The target was intraflagellar transport protein 25 homolog from Gamasina.

Target sequence: MGFEYDVTMVSSYDTLYPCENITNGSGAGFWTTTGTYPQCLVITLKETTHVKSLELFSCNVKGLRIEGSASESEALNFEEITQQEIPPGNLQKTTVSDINGDFKHLKFDILSGHEHFASIHDLTVMNG

Starting nanobody, numbered sequentially along the chain: EVQLVESGGGLVQAGGSLRLSCVASGITFPNGFMAWYRQPPGNERDWVATILAEDTIYADSVKGRFTVSRDNAKNTLYLQMNSLEPEDTATYYCWDRRSRIWGQGTLVTVSS

Here is the predicted structure of the unmutated complex.
């Protein structure tokens, strides 16, 4: 079980696979990159929230950097939470634990991929 | 209206096998993102496995022993559990990402 969020920015967009699919509950919904790396996606929580962990299901992501911001203003001051290299796979699960920070926004930077493009299929923000 | 109904739980000896089923109704999206979770007595619900299209991924504790499959024609998700251990004792739930609906669960008890 995780916190509700909206996808508020993406660096690339495919009209066949809109980024809203991550949040709208579609069973095959995902966001896919459509340009060269790096690519990013930003989610915004309903309110500034104490985040303990993140869980991500993805495809072909290699370099992943996750950043957070507690900013309520237009100036989003992101700080790095983690940076990881993810093993190859068509269905990857990444868990980031022990975050213990207050964030309004989370930014997911796909720094590189194992193939020409990568995708995010599910993303959960948790306080436990 | 979406419903998920798990079945196939029961008492089994350690080393044995059991096959769980999760029948979905009201779902019209085959090959979707579905998962199995389990809740050991007195503990939190733990992730077991996920299937998306033909791809599967498993928790380390069950890898090599459990297999997820599905039959889209029957709207049924399966969990084949082999080489069961007492630590596998839990209520097993299926979950569907599209609807965000949980099933009612089916109890598996593994005796030593």
């Amino acid at each position: 079980m995780g916190f509700e969020y909206d996808v508020t920015m993406v660096s690339s967009y495919d009209t066949l696979y809109p980024c809203e699919n991550i949040t709208n509950g579609s069973g095959a919904g995902f966001w896919t990159t459509t340009g060269t790396y790096p690519q990013c996606l930003v989610i915004t929580l309903k309110e500034t929230t104490h985040v303990k962990s993140l869980e991500l299901f993805s495809c072909n992501v290699k370099g992943l950097r996750i950043e957070g911001s507690a900013s309520e203003s237009e100036a989003l001051n992101f700080e790095e939470i983690t940076q990881q290299e993810i093993p190859p796979g068509n269905l990857q699960k990444t868990t980031v634990s022990d975050i213990n920070g207050d964030f309004k926004h989370l930014k997911f930077d796909i720094l590189s991929g194992h193939e020409h493009f990568a995708s995010i299929h599910d993303l959960t923000v948790m306080n436990g | 209206e979406v419903q998920l109904v798990e079945s196939g739980g029961g008492l089994v000896q350690a080393g044995g096998s059991l096959r769980l089923s999760c029948v979905a109704s009201g779902i019209t999206f085959p090959n979707g993102f579905m998962a199995w979770y389990r809740q050991p007595p007195g503990n939190e619900r733990d992730w077991v496995a996920t299937i998306l299209a033909e791809d599967t991924i498993y928790a380390d504790s069950v890898k090599g022993r459990f297999t997820v499959s599905r039959d889209n024609a029957k709207n049924t998700l399966y969990l084949q559990m082999n080489s069961l251990e007492p630590e596998d004792t839990a209520t097993y739930y299926c979950w569907d990402r599209r609807s965000r609906i949980w099933g009612q669960g089916t109890l598996v008890t593994v005796s030593s």

All structures and binding effects here were computed, and it would take experiments to confirm them.

The first swap modeled was Phe33Leu, in the binder's CDR1, and it appeared to impair binding. In the starting design, Phe33 rested against the target's Phe57 and Asp122. With leucine there, the nanobody had no reliable position on the target. The smaller side chain may have given too little support in this particular sequence, and the starting design remained the current lead.

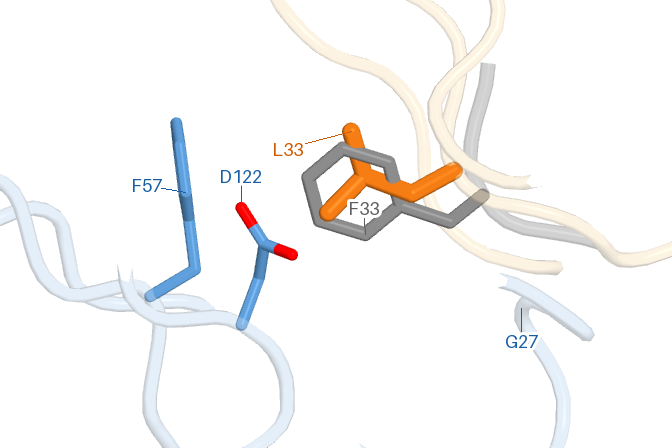
Phe33Leu beside target Gly27, Phe57 and Asp122, with the old side chain in gray, the new one in orange and target residues in blue. Here and below, any dashes link polar atoms that lie close in one sampled model; the text follows the consensus of the predictions, so the two can differ.

With Ile57Val/Arg100Asn, predicted binding came out stronger than for the current lead, and both swaps were carried forward. In CDR2, Ile57 had touched target Leu91, Gln92 and Lys93. The shorter valine kept Leu91 and Lys93 and traded Gln92 for the target's Phe57, a natural partner for a nonpolar side chain. In CDR3, Arg100 had hydrogen-bonded to the backbone of target Thr23, whereas asparagine made no lasting contact. Binder Arg97 also lost its hydrogen bonds to the target backbone. A better fit for valine could have outweighed those losses, but neither swap was tested alone.

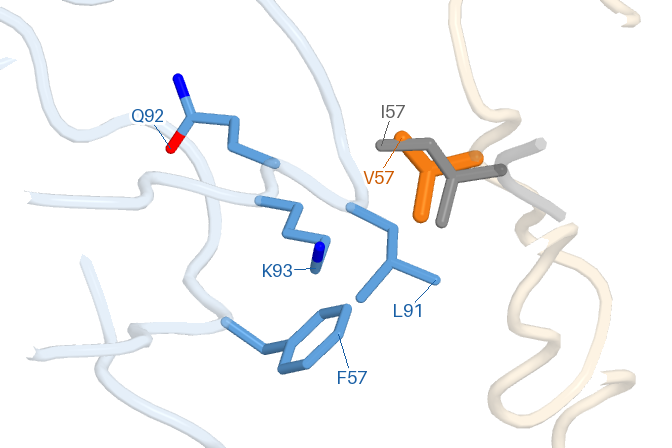
The binder's Ile57Val swap with target Phe57, Leu91, Gln92 and Lys93.

Leu52Met appeared highly detrimental to predicted binding. This CDR2 leucine had lain against target Leu91 and His121, and the methionine variant could not be placed with confidence. The two side chains are similarly nonpolar, so shape may have been the issue: leucine is branched and compact, while methionine is longer and more flexible.

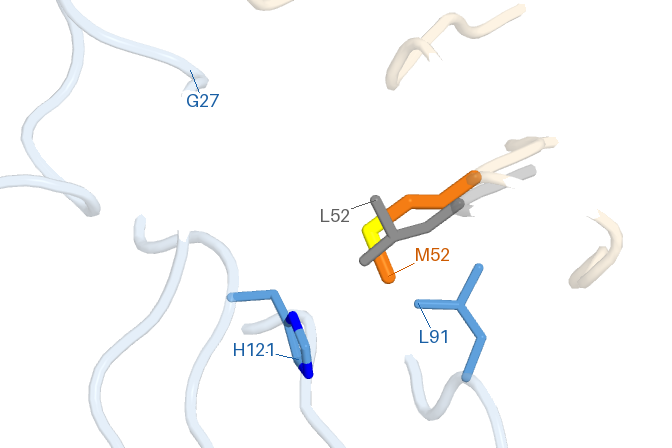
Leu52Met near target Gly27, Leu91 and His121.

After Arg97Tyr, predicted affinity for the target was sharply reduced. Arg97 had reached from CDR3 to touch target Gly25 and form a salt bridge with Asp122. The tyrosine variant gave no trustworthy complex. Tyrosine carries no positive charge to pair with an aspartate, which made the missing salt bridge a likely cause.

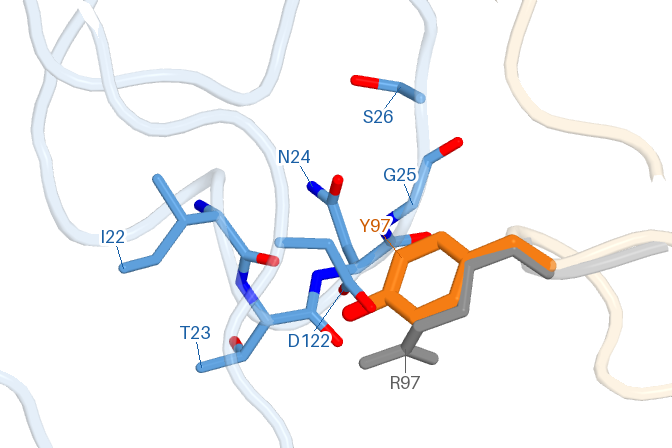
Arg97Tyr overlaid on the earlier design's pose, with target Ile22 through Ser26 and Asp122.

The Phe33Lys variant was one to drop, as it was predicted to bind worse. Phe33 had contacted target Phe57 and Asp122, and a lysine could in principle pair with that aspartate. No dependable binding arrangement emerged, however. A charged group may have been costly to bury beside the target's aromatic ring.

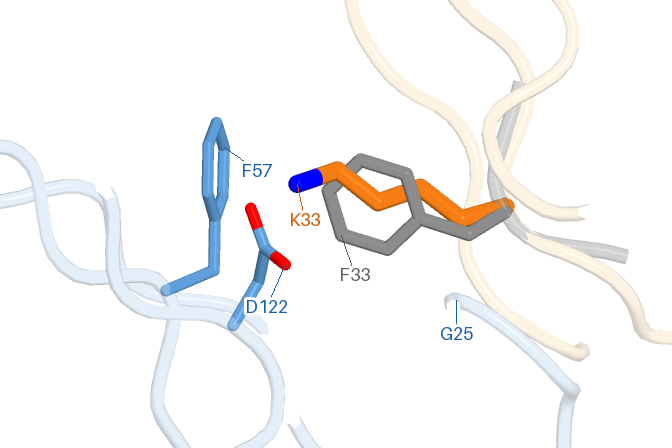
Phe33Lys overlaid on the earlier design's pose, near target Gly25, Phe57 and Asp122.

The next swap modeled was Val57Met, and it appeared to impair binding severely. The binder's valine had nestled against target Phe57, Leu91 and Lys93, while methionine left the nanobody's placement uncertain. Valine and the original isoleucine both branch close to the backbone, so this spot may have suited a compact side chain better than a long, flexible one.

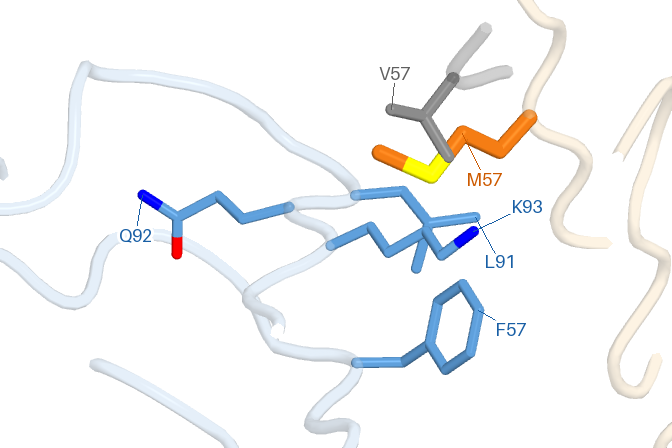
The binder's Val57Met swap among target Phe57, Leu91, Gln92 and Lys93.

With Asn31Leu, computed binding came out about equal to that of the current lead, and the swap was not kept. Neither residue at this CDR1 position made a consistent contact with the target, which probably explained the indifference. Elsewhere, binder Leu52 traded target His121 for Gly27, and binder Arg97 lost its close packing against Asp122, with no clear net effect.

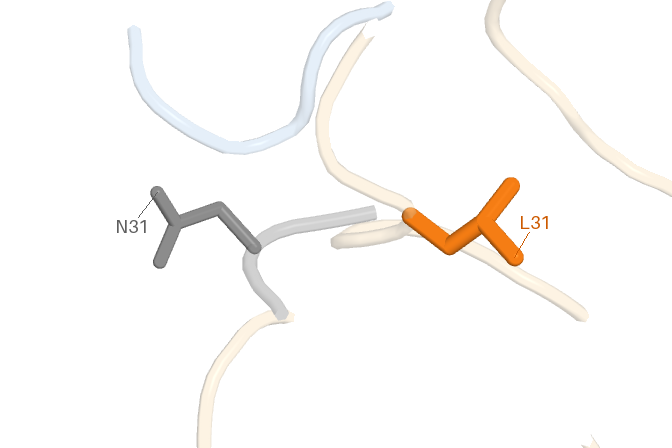
Asn31Leu with the old binder overlaid on the new pose and no target residue near enough to draw.

Asp55Tyr appeared detrimental to predicted binding. The CDR2 aspartate had touched target Asn90 and Leu91, and tyrosine kept both while adding Cys59. The nanobody also shifted on the target: its Phe33 gained a backbone hydrogen bond with Gly25, its Arg97 bonded to Thr124, and its Asn100 met Met1. These added contacts did not explain the decline, a reminder that touching more of the target need not make a better design.

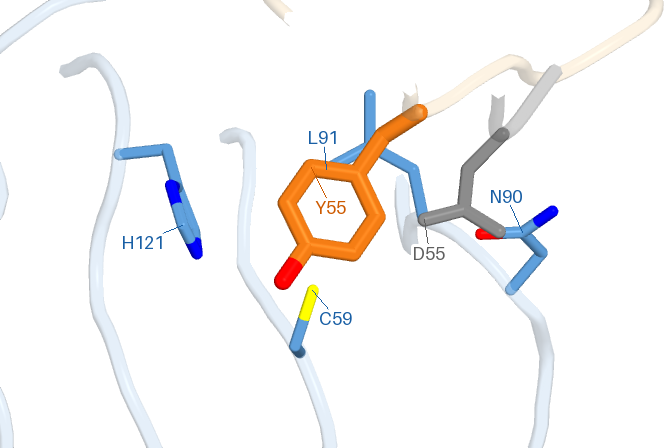
Asp55Tyr with target Cys59, Asn90, Leu91 and His121.

After Thr56Leu, expected affinity was reduced. Thr56, in CDR2, had only grazed target Leu91, and the leucine variant had no convincing bound position. So faint a contact offered little explanation, although a small polar residue may have suited the local shape of the loop.

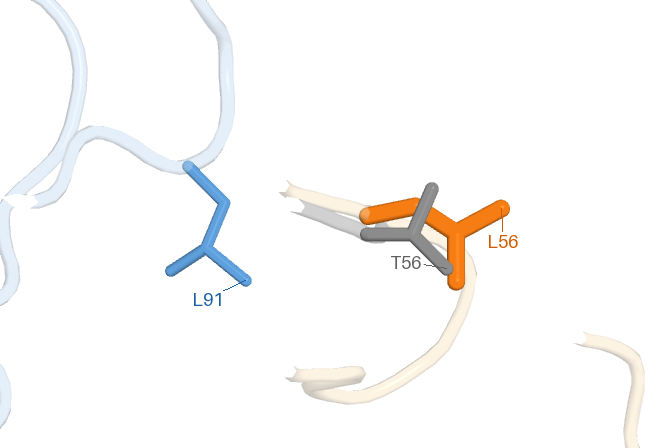
Thr56Leu beside target Leu91.

The Ile51Leu/Arg98Tyr variant was discarded, with far worse predicted binding. Ile51 in CDR2 had just brushed target Leu91, and Arg98 in CDR3 had leaned on target Ser26. With both replaced, the complex could not be modeled reliably. The damage could have come from reshaping CDR2, from disturbing the CDR3 contact, or from both.

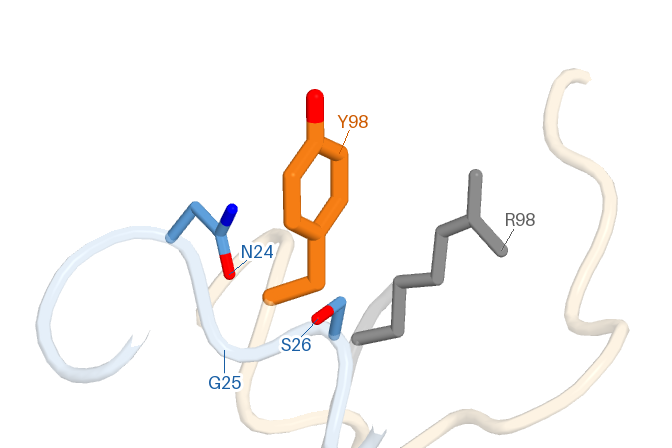
Arg98Tyr near target Asn24, Gly25 and Ser26.

When Leu52Phe was modeled, it appeared to impair binding. Leucine's contacts with target Leu91 and His121 gave way to an uncertain placement of the whole binder. Phenylalanine, like methionine before it, kept the position nonpolar but changed its shape. Together the two variants suggested that this site was selective for leucine's size and branching.

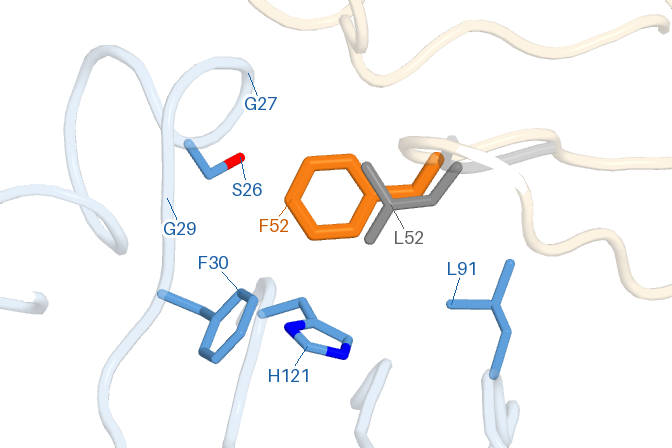
Leu52Phe with nearby target residues, including Gly27, Phe30, Leu91 and His121.

With Asp55Leu, predicted binding came out stronger, and this variant became the current lead. Leucine kept aspartate's contacts with target Asn90 and Leu91 and added Cys59. Next door, the backbone of binder Thr56 formed hydrogen bonds with Asn90 and the Leu91 backbone. Binder Arg97 gained a bond to target Thr124, while binder Leu52 let go of Leu91. Replacing a charge with a nonpolar group plausibly suited the patch around Cys59 and Leu91. Tyrosine had reached the same residues and fared worse, so leucine's more modest size probably mattered too.

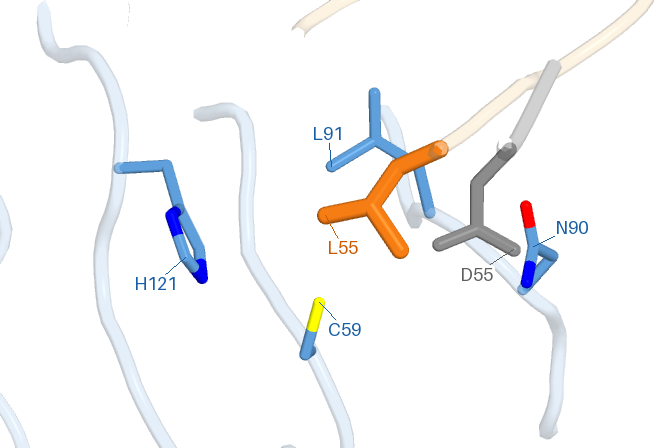
Asp55Leu with target Cys59, Asn90, Leu91 and His121.

Gly32Arg/Thr56Ile appeared harmful to computed binding. Gly32 in CDR1 had skimmed target Gly25, Ser26 and Gly27, whereas arginine only brushed Ser26. At binder position 56, isoleucine lost threonine's hydrogen bonds to target Asn90 and Leu91 and retained just a faint touch on Leu91. That echoed the trouble with Thr56Leu, although replacing a flexible glycine could also have contributed.

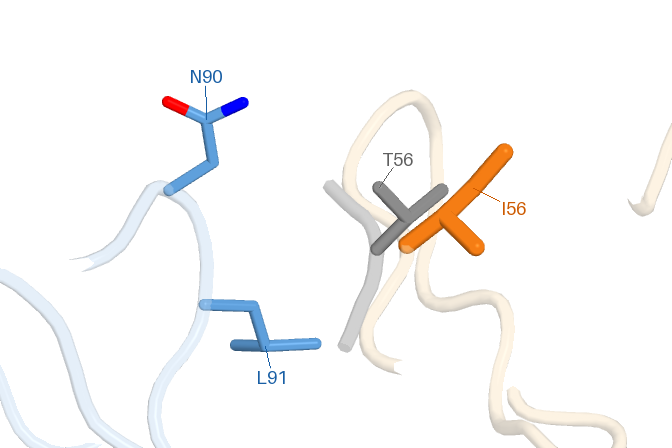
Thr56Ile beside target Asn90 and Leu91.

After Ala53Arg, predicted affinity improved, and the swap joined the current lead. Alanine at this CDR2 position had made no persistent contact. Arginine stretched out to lie against target Gly27 and Phe30, hydrogen-bonding to the Gly27 backbone and to His121. Binder Arg97 also gained a bond to the backbone of target Thr23, while binder Leu55 lost contact with Asn90. The benefit probably came from a long side chain carrying hydrogen-bond donors to partners that alanine could not reach.

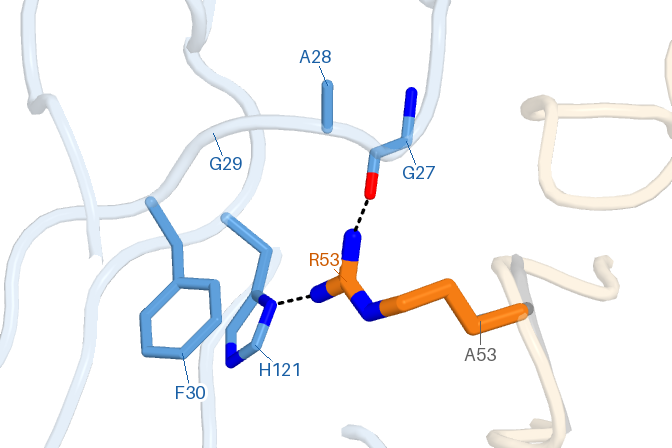
Ala53Arg with target Gly27 through Phe30 and His121.

The Thr56Ser variant brought no real gain or loss in predicted binding, so threonine stayed. Serine preserved the hydrogen bond from its backbone to target Asn90 but lost the one with Leu91, and binder Asn100 picked up a contact with target Met1. Threonine's methyl group seemed dispensable as long as the residue remained small and polar.

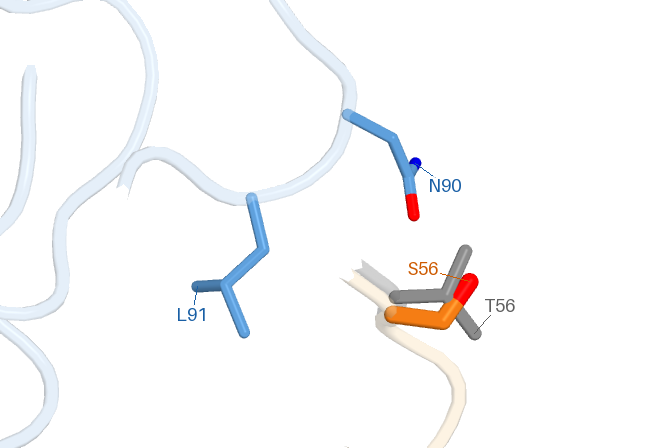
Thr56Ser beside target Asn90 and Leu91.

Arg53Val/Leu55Tyr was modeled next, and it appeared to weaken binding greatly. Arg53 had engaged target Gly27, Phe30 and His121, while Leu55 had rested on Cys59 and Leu91. The variant had no credible docked arrangement. Valine cannot make arginine's side-chain hydrogen bonds, and tyrosine had already fared poorly at binder position 55, so either swap could have been responsible.

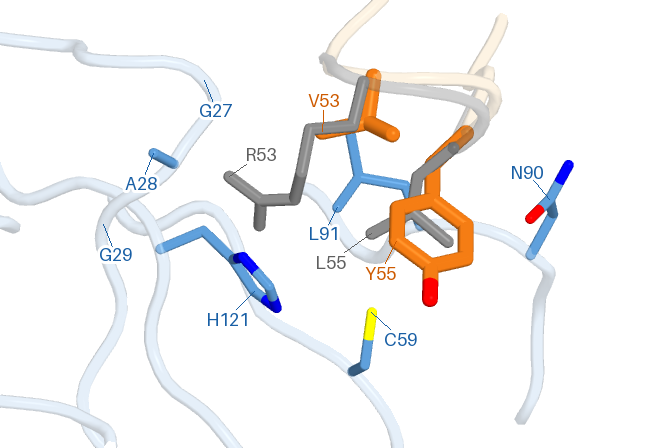
Arg53Val/Leu55Tyr with target residues including Gly27, Cys59, Asn90, Leu91 and His121.

With Leu55Thr/Arg97Asn, predicted binding came out far weaker than for the current lead. Leu55 had covered target Cys59 and Leu91, and Arg97 had combined its Asp122 salt bridge with hydrogen bonds to target Thr124 and the Thr23 backbone. No reliable complex remained. Threonine offers less nonpolar surface, and asparagine lacks arginine's reach and charge, but their separate costs could not be untangled.

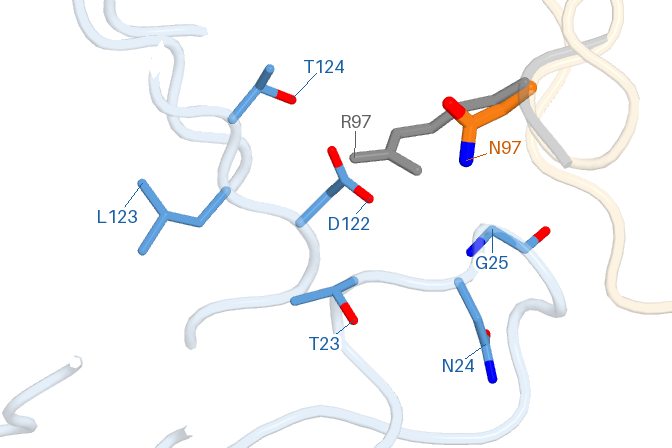
Arg97Asn overlaid on the earlier design's pose, with target Thr23 through Gly25 and Asp122 through Thr124.

Phe33Leu, tried again on the current lead, appeared beneficial to predicted binding and was kept. Leucine maintained the contacts with target Phe57 and Asp122 and the backbone hydrogen bond with Gly25, though it no longer pressed against Gly25 as phenylalanine had. Around it, binder Phe29 met target Ser26, binder Gly32 formed a backbone-to-backbone hydrogen bond with Ser26, and binder Arg97 settled against Gly25.

The same swap had hurt the starting design. One reading is that the intervening swaps had anchored the nanobody well enough for a smaller residue to let CDR1 draw closer to the target loop.

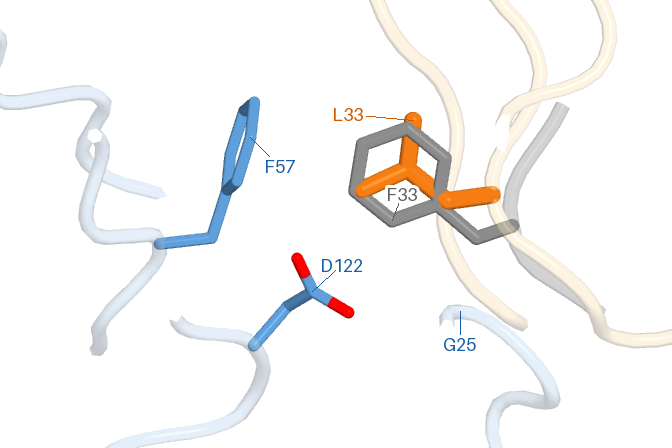
Phe33Leu near target Gly25, Phe57 and Asp122.

That variant was the best design overall. It carried Phe33Leu/Ala53Arg/Asp55Leu/Ile57Val/Arg100Asn, had a confidently modeled interface, and was predicted to bind far better than the starting nanobody.

Final sequence: EVQLVESGGGLVQAGGSLRLSCVASGITFPNGLMAWYRQPPGNERDWVATILRELTVYADSVKGRFTVSRDNAKNTLYLQMNSLEPEDTATYYCWDRRSNIWGQGTLVTVSS

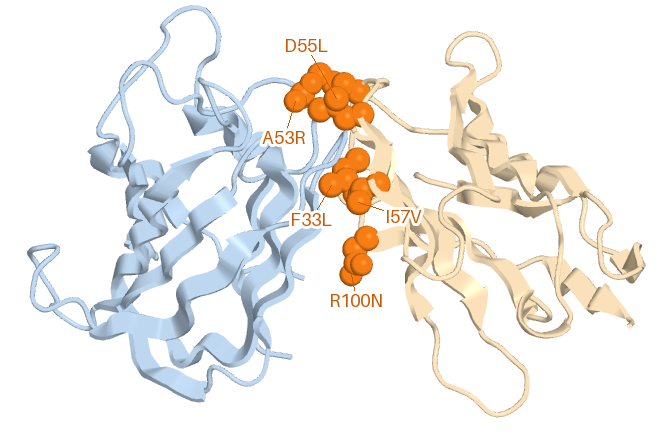
The whole final complex, with the target in pale blue, the binder in pale orange and side chains that differ from the start as orange spheres.

Against this target, the predictions favored compact nonpolar side chains over the surface formed by Phe57, Leu91 and His121. On the binder, that meant Leu52 against His121, Leu55 against Leu91, and Val57 against Phe57, Leu91 and Lys93. Binder Trp47 and Thr50 added contacts with Lys93 and Phe57 respectively, though neither was varied. Binder position 33 did best with a nonpolar residue, and leucine beat phenylalanine only once the other swaps were in place.

They also favored two arginines on the binder: Arg97 to pair with target Asp122 and hydrogen-bond to Thr124 and the Leu123 backbone, and Arg53 to reach His121 and the Gly27 backbone. Backbone hydrogen bonds completed the interface, from binder Gly32 and Leu33 to target Ser26 and Gly25, and from a small polar residue at binder position 56 to target Asn90.

The swaps to avoid, by the same predictions, were methionine at binder position 52 or 57, an aromatic ring at 52 or 55, lysine at 33, a larger nonpolar residue at 56, and loss of the positive charge at 97. Variants that replaced Gly32, Ile51, Arg53 or Arg98 also fared worse, but each carried a second swap, so those warnings were less certain.